# Redesigning a minibinder for a bacterial CoA-binding domain-containing protein

The target is a CoA-binding domain-containing protein from bacteria.

Target sequence: MLSEETIYSFLNARSLAVFGVSRDPEKYGYKVYKTLKEKWLRVFAINPRADEVDGDPVYPNLHALPETPEAIVTVVPPEVTKQVVTDVLAAGIRKIWMQPGSEHEEAVRQAQESGATVVHGGPCIMVVAKTHLR

Starting minibinder: QTLNELFDEAEAVQVQILRTKDKAERRRLLEELKGLERQYVALAKEIAESGEDPNLPPENNPQIAFMRGQIRYMEAMQ

All structures and binding changes here come from a computer model's assessment of predicted interfaces, and none were measured.

## R19A/Q70L

The first design combined R19A in the binder's helix 1 with Q70L in helix 3. Predicted binding was reduced, so the starting sequence remained the running best.

R19 had hydrogen-bonded to the backbone of target K130 and rested against T131, although it also sat near the like-charged R134. Q70 had only grazed target P100 and G122 through C124. The model could not place the mutant reliably. Alanine removes the charge repulsion but also the hydrogen bond, which may have been a poor trade, though Q70L could share the blame.

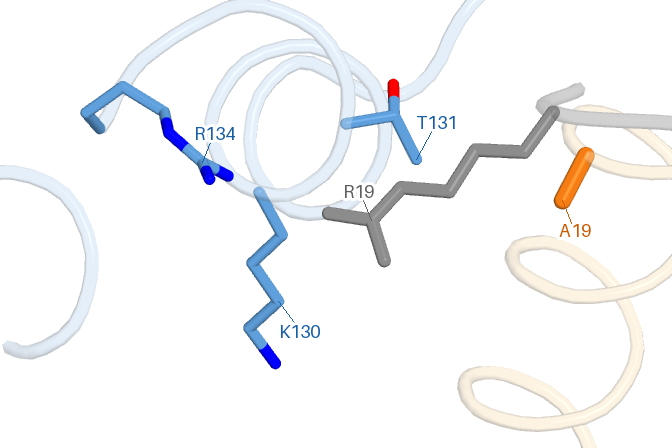
R19A near target K130, T131 and R134, with the old side chain in gray, the new one in orange and target residues in blue. Only one of the repeated predictions is pictured each time, with dashes for its possible hydrogen bonds; the text follows the consensus of the predictions, so the two can differ.

## N4E/V15M

With N4E/V15M, both in helix 1, predicted affinity fell, and the pair was dropped.

N4 had touched target E26 and hydrogen-bonded to K31, while V15 lay against target V127 and T131. The new binding arrangement was uncertain. Glutamate would put a negative charge beside the target's E26, and a long, flexible methionine might fit poorly where a compact valine had been.

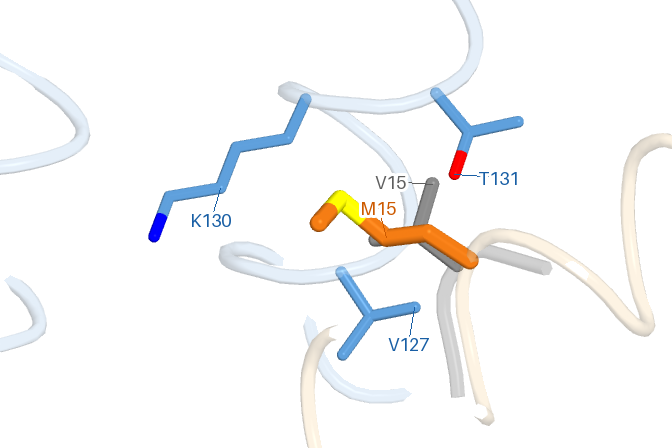
V15M with target V127, K130 and T131.

## D8W/V15W

D8W/V15W put two tryptophans on helix 1 and made a much poorer predicted binder. Neither was kept.

D8 had only brushed target K31, whereas V15 sat directly on V127 and T131. No dependable complex emerged. Tryptophan offers plenty of hydrophobic surface but needs room, and its rigid rings may have held the helix away from the target.

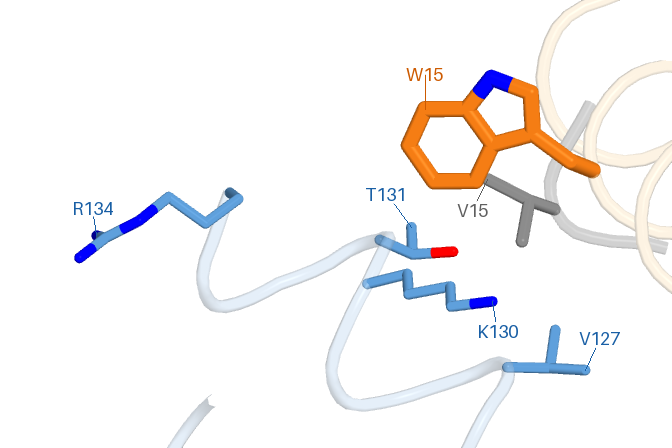
V15W with target V127, K130, T131 and R134.

## D8Q/E11F

The next design, D8Q/E11F, was less likely to bind, by the model, leaving the starting sequence in place.

These helix 1 mutations removed acidic side chains near target lysines: D8 lay at the edge of K31, and E11 formed a salt bridge with K130. Without a trustworthy structure for the mutant, the cost of losing charge could not be separated from that of adding a bulky ring.

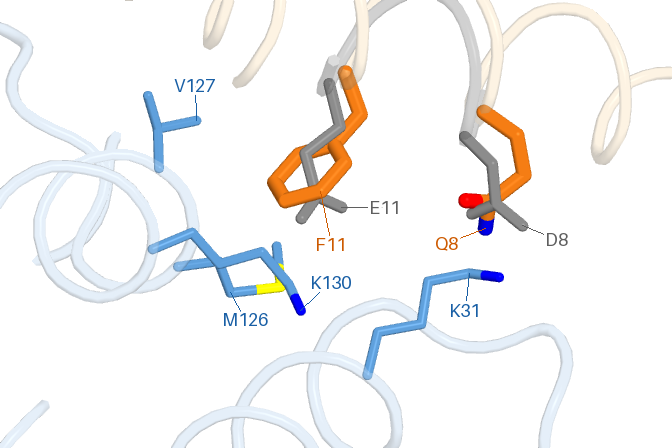
D8Q and E11F with target K31, M126, V127 and K130.

## S50N/G69S

For S50N in helix 2 and G69S in helix 3, the predicted effect was positive. This design became the running best.

Position 50 had no lasting contact with the target before or after. G69 had none either, but serine just reached target P100. Next door, binder Q70 gained a hydrogen bond to the backbone of target G122, while binder Q63 lost one to the backbone of E26. Serine is small and generally suits a helix better than glycine, so it may have helped settle helix 3 against these loops, although it was not tested alone.

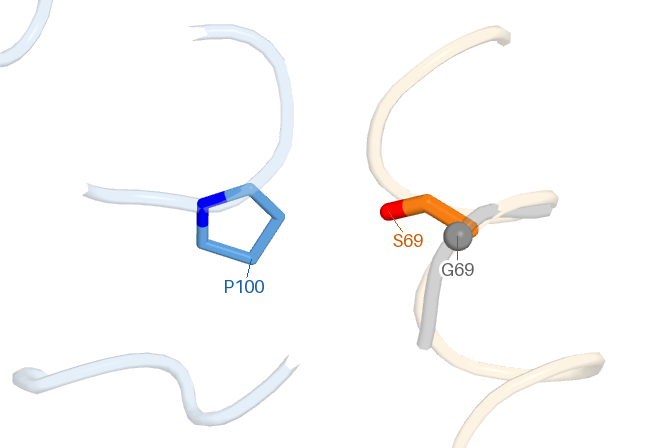
G69S beside target P100.

## N4H/E11F

Predicted affinity fell sharply with N4H/E11F in helix 1, and the design was set aside.

H4 preserved the hydrogen bond to target K31 and added contact with E26. F11 gave up the salt bridge with target K130 and lay across M126, V127 and K130, while binder R19 lost touch with T131. The extra packing looked plausible, and the contacts do not readily explain so large a drop. Perhaps the bulkier side chains disturbed how the helix sat.

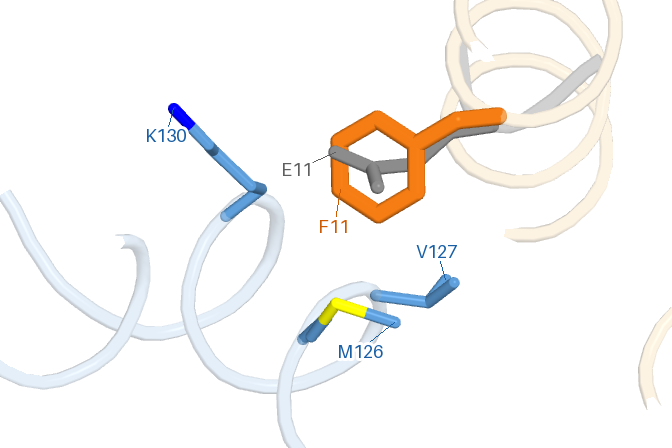
E11F with target M126, V127 and K130.

## M77R

The single mutation M77R, near the end of helix 3, left predicted binding essentially unchanged and was not adopted.

Neither methionine nor arginine made a persistent contact with the target, so the added positive charge apparently had no steady partner in this design.

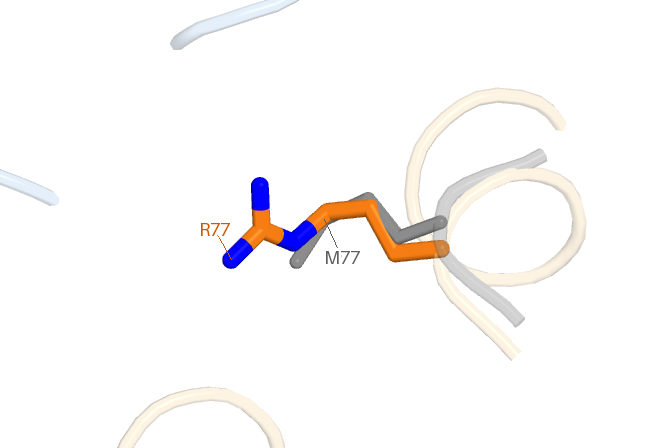
M77R, with no target residue close enough to draw.

## V15Q/R19Y

V15Q/R19Y, on neighboring turns of helix 1, had a strongly negative predicted effect and was discarded.

V15 had covered target V127 and T131, and R19 had reached T131 and the backbone of K130. The model found no convincing placement for the mutant. Glutamine would bring a longer, polar side chain onto a hydrophobic valine, and tyrosine might struggle to reproduce arginine's flexible reach to the backbone.

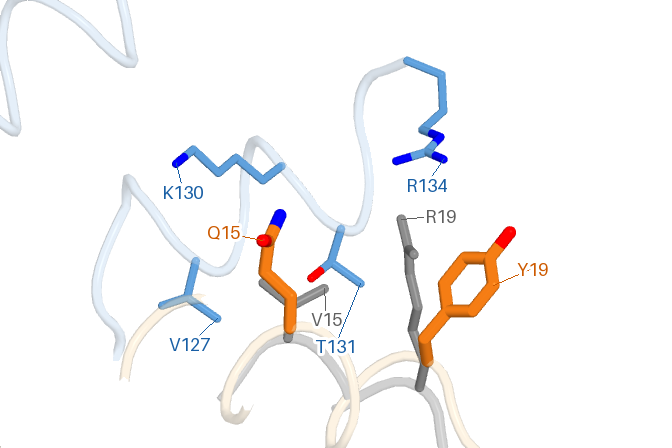
V15Q and R19Y with target V127, K130, T131 and R134.

## D53G/Q70F

Pairing D53G in a binder loop with Q70F in helix 3 improved predicted binding. Both mutations entered the running best.

Position 53 stayed off the interface. At position 70, the hydrogen bond to target G122 gave way to packing against P123, and aromatic rings often sit well on proline. Other contacts shifted too: binder F7 reached target Y28, A65 met P100, and F66 moved from P100 to V127, while R19 lost contact with T131. The new ring is the more obvious explanation, but the loop glycine may have contributed.

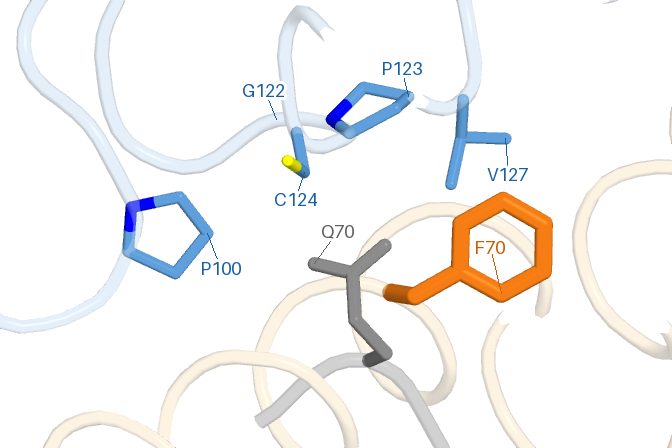
Q70F with target P100, G122, P123, C124 and V127.

## F7L/V15A

The helix 1 design F7L/V15A was far less likely to bind, by the model, and went no further.

F7 had nestled among target Y28, K31 and M126, and V15 now lay against V127 and K130. The mutant's position on the target was unresolved. Both replacements are nonpolar but smaller, so they may have left gaps. Since longer side chains at position 15 had also appeared in poorer designs, valine's size and shape could matter.

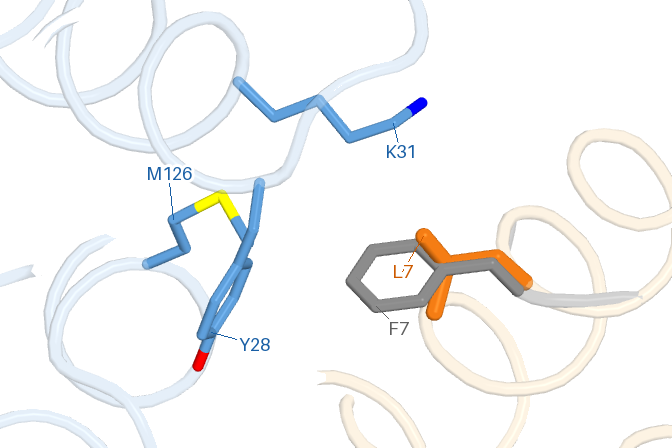
F7L with target Y28, K31 and M126, shown with the variant laid onto the earlier design's pose.

## F7I/Y73I

F7I in helix 1 and Y73I in helix 3 greatly reduced predicted binding, so the running best stood.

Along with F7's contacts to target Y28, K31 and M126, this put at risk Y73's packing on target L2, G122 and P123 and its hydrogen bond to the L2 backbone. No reliable complex was predicted. Isoleucine has neither a flat ring nor a hydroxyl, which suggests that hydrophobicity alone was not enough at one or both sites.

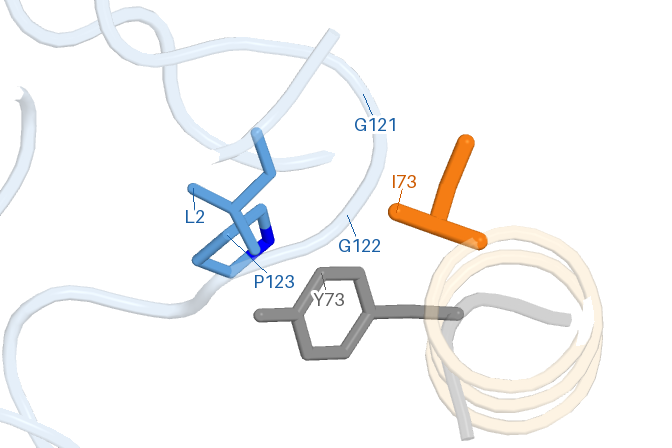
Y73I with target L2, G121, G122 and P123.

## M77R on the updated binder

M77R was tried again, now alongside D53G/Q70F, and predicted affinity rose. It joined the running best.

Position 77 still showed no consistent target contact with either side chain, although binder P62 gained contact with target Y28. The contacts give no direct explanation, but the two tests suggest that a mutation's value can depend on the surrounding sequence.

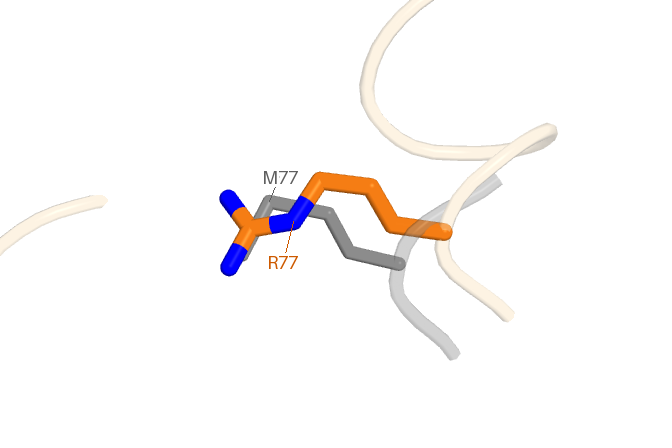
M77R on the updated binder, with no target residue near enough to show.

## Q16E/L33D

Q16E in helix 1 and L33D in helix 2 produced a better predicted binder, which became the running best.

Neither position held a contact with the target before or after. Elsewhere, binder E11 gained packing against target M126, and V15 against K130. The added negative charge might complement the target's lysines from a distance, or the helices might have shifted slightly, but any such effect would be indirect.

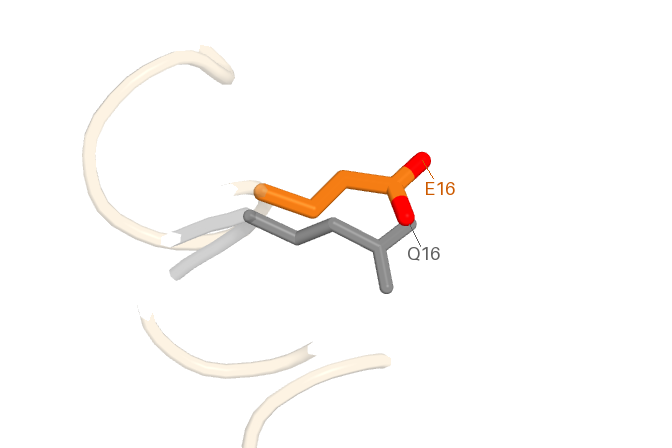
Q16E, with no target residue within drawing range.

## E11D/F70I

The predicted effect of E11D in helix 1 with F70I in helix 3 was negative, and neither was retained.

The shorter D11 kept the salt bridge with target K130 but no longer reached M126. I70 only skimmed target P123, and binder S69 lost the hydrogen bond it had been making to the G122 backbone. New contacts, from binder L18 to target V128 and from binder R72 to G121 and E103 (a salt bridge), apparently did not compensate. With Q70L also part of a poorer design, position 70 seemed to prefer a ring to an aliphatic side chain.

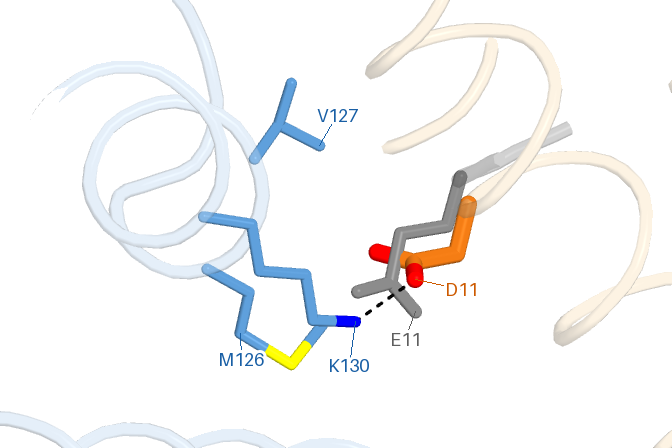
E11D with target M126, V127 and K130.

## E11L

With E11L alone in helix 1, predicted binding stayed about level, and the running best kept its glutamate.

Leucine lost the salt bridge with target K130 but lay against both that lysine and M126. The charge pair was therefore dispensable here, perhaps because hydrophobic contact made up for it. That also makes lost charge an unlikely sole explanation for the E11F results.

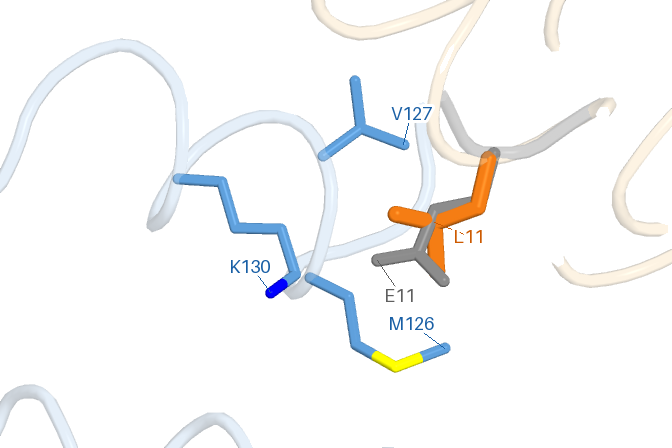
E11L with target M126, V127 and K130.

## F7D/Y73L

Predicted affinity dropped steeply for F7D in helix 1 with Y73L in helix 3. Both were rejected.

F7 had been lying against target Y28, K31 and M126, and Y73 against G122 and P123. The model could not settle on a placement without them. Aspartate might attract the target's K31, but would put a charge into a largely nonpolar site, and leucine probably could not cover the glycine-proline surface as tyrosine did.

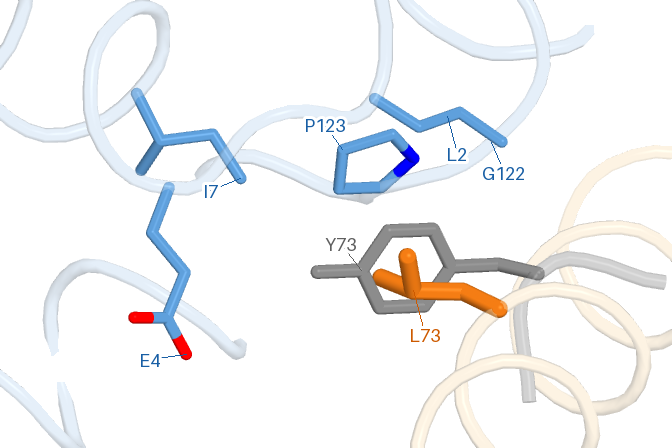
Y73L with target L2, E4, I7, G122 and P123.

## L18V/R77E

L18V in helix 1 with R77E in helix 3 gave a far poorer predicted binder and was not carried forward.

L18 had rested on target V127 and T131, and in the current running best R77 formed a salt bridge with target E4. The mutant's structure on the target was uncertain. Valine may have been too short to maintain the packing, while glutamate would turn an attraction to E4 into repulsion.

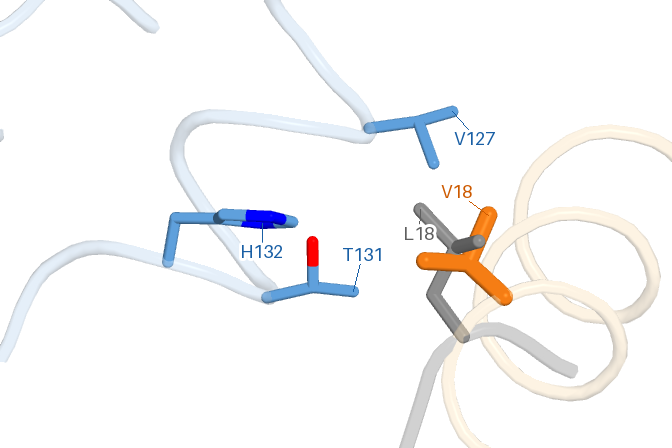
L18V with target V127, T131 and H132.

## S69L/Y73R

The helix 3 mutations S69L/Y73R made binding much less likely, by the model, and the running best was unchanged.

S69 had touched target P100 and hydrogen-bonded to the G122 backbone, with Y73 covering G122 and P123. No credible complex was obtained. Leucine cannot make serine's side-chain hydrogen bond and may crowd the loop, while arginine replaces a broad ring with a flexible, charged chain.

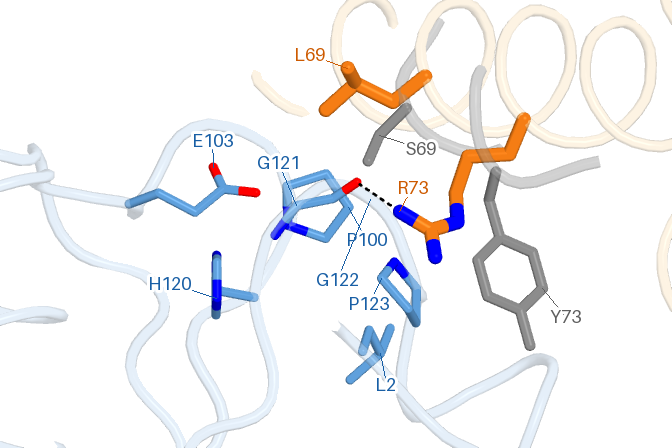
S69L and Y73R with target L2, P100, E103 and H120 through P123.

## The final design

The best design carried Q16E/L33D/S50N/D53G/G69S/Q70F/M77R. It was a far better predicted binder than the start, with a confidently modelled interface.

Final sequence: QTLNELFDEAEAVQVEILRTKDKAERRRLLEEDKGLERQYVALAKEIAENGEGPNLPPENNPQIAFMRSFIRYMEARQ

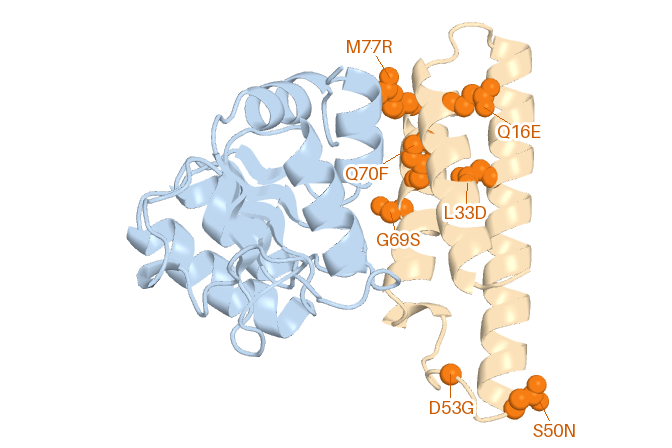
The final complex, with the target in pale blue, the binder in pale orange and side chains that differ from the start as orange spheres.

## What this target wants from a binder

The predictions favor an interface carried by binder helices 1 and 3, though most mutations came in pairs, so individual preferences remain inferences.

On helix 1, they favor an aromatic F7 against target Y28, K31 and M126, a compact V15 against V127 and K130, and the longer L18 against V127 and T131. Position 11 accepts glutamate or leucine, both of which reach target M126 and K130. Polar contacts flank this packing, with binder N4 and D8 engaging target K31, and R19 the backbone of K130.

On helix 3, the predictions favor a small hydrogen-bonding side chain at position 69, facing target P100 and G122, and aromatic rings at 70 and 73 over P123. Binder F66 covers target Y28, C124 and V127, supported by P62 on Y28 and A65 on P100. An arginine at 77 can pair with target E4.

The changes to avoid, by these predictions, are removing the rings at 7, 70 or 73, resizing V15, shortening L18, replacing R19, adding bulky side chains at 11 or 69, and placing a negative charge at 4 or 77, beside the target's glutamates.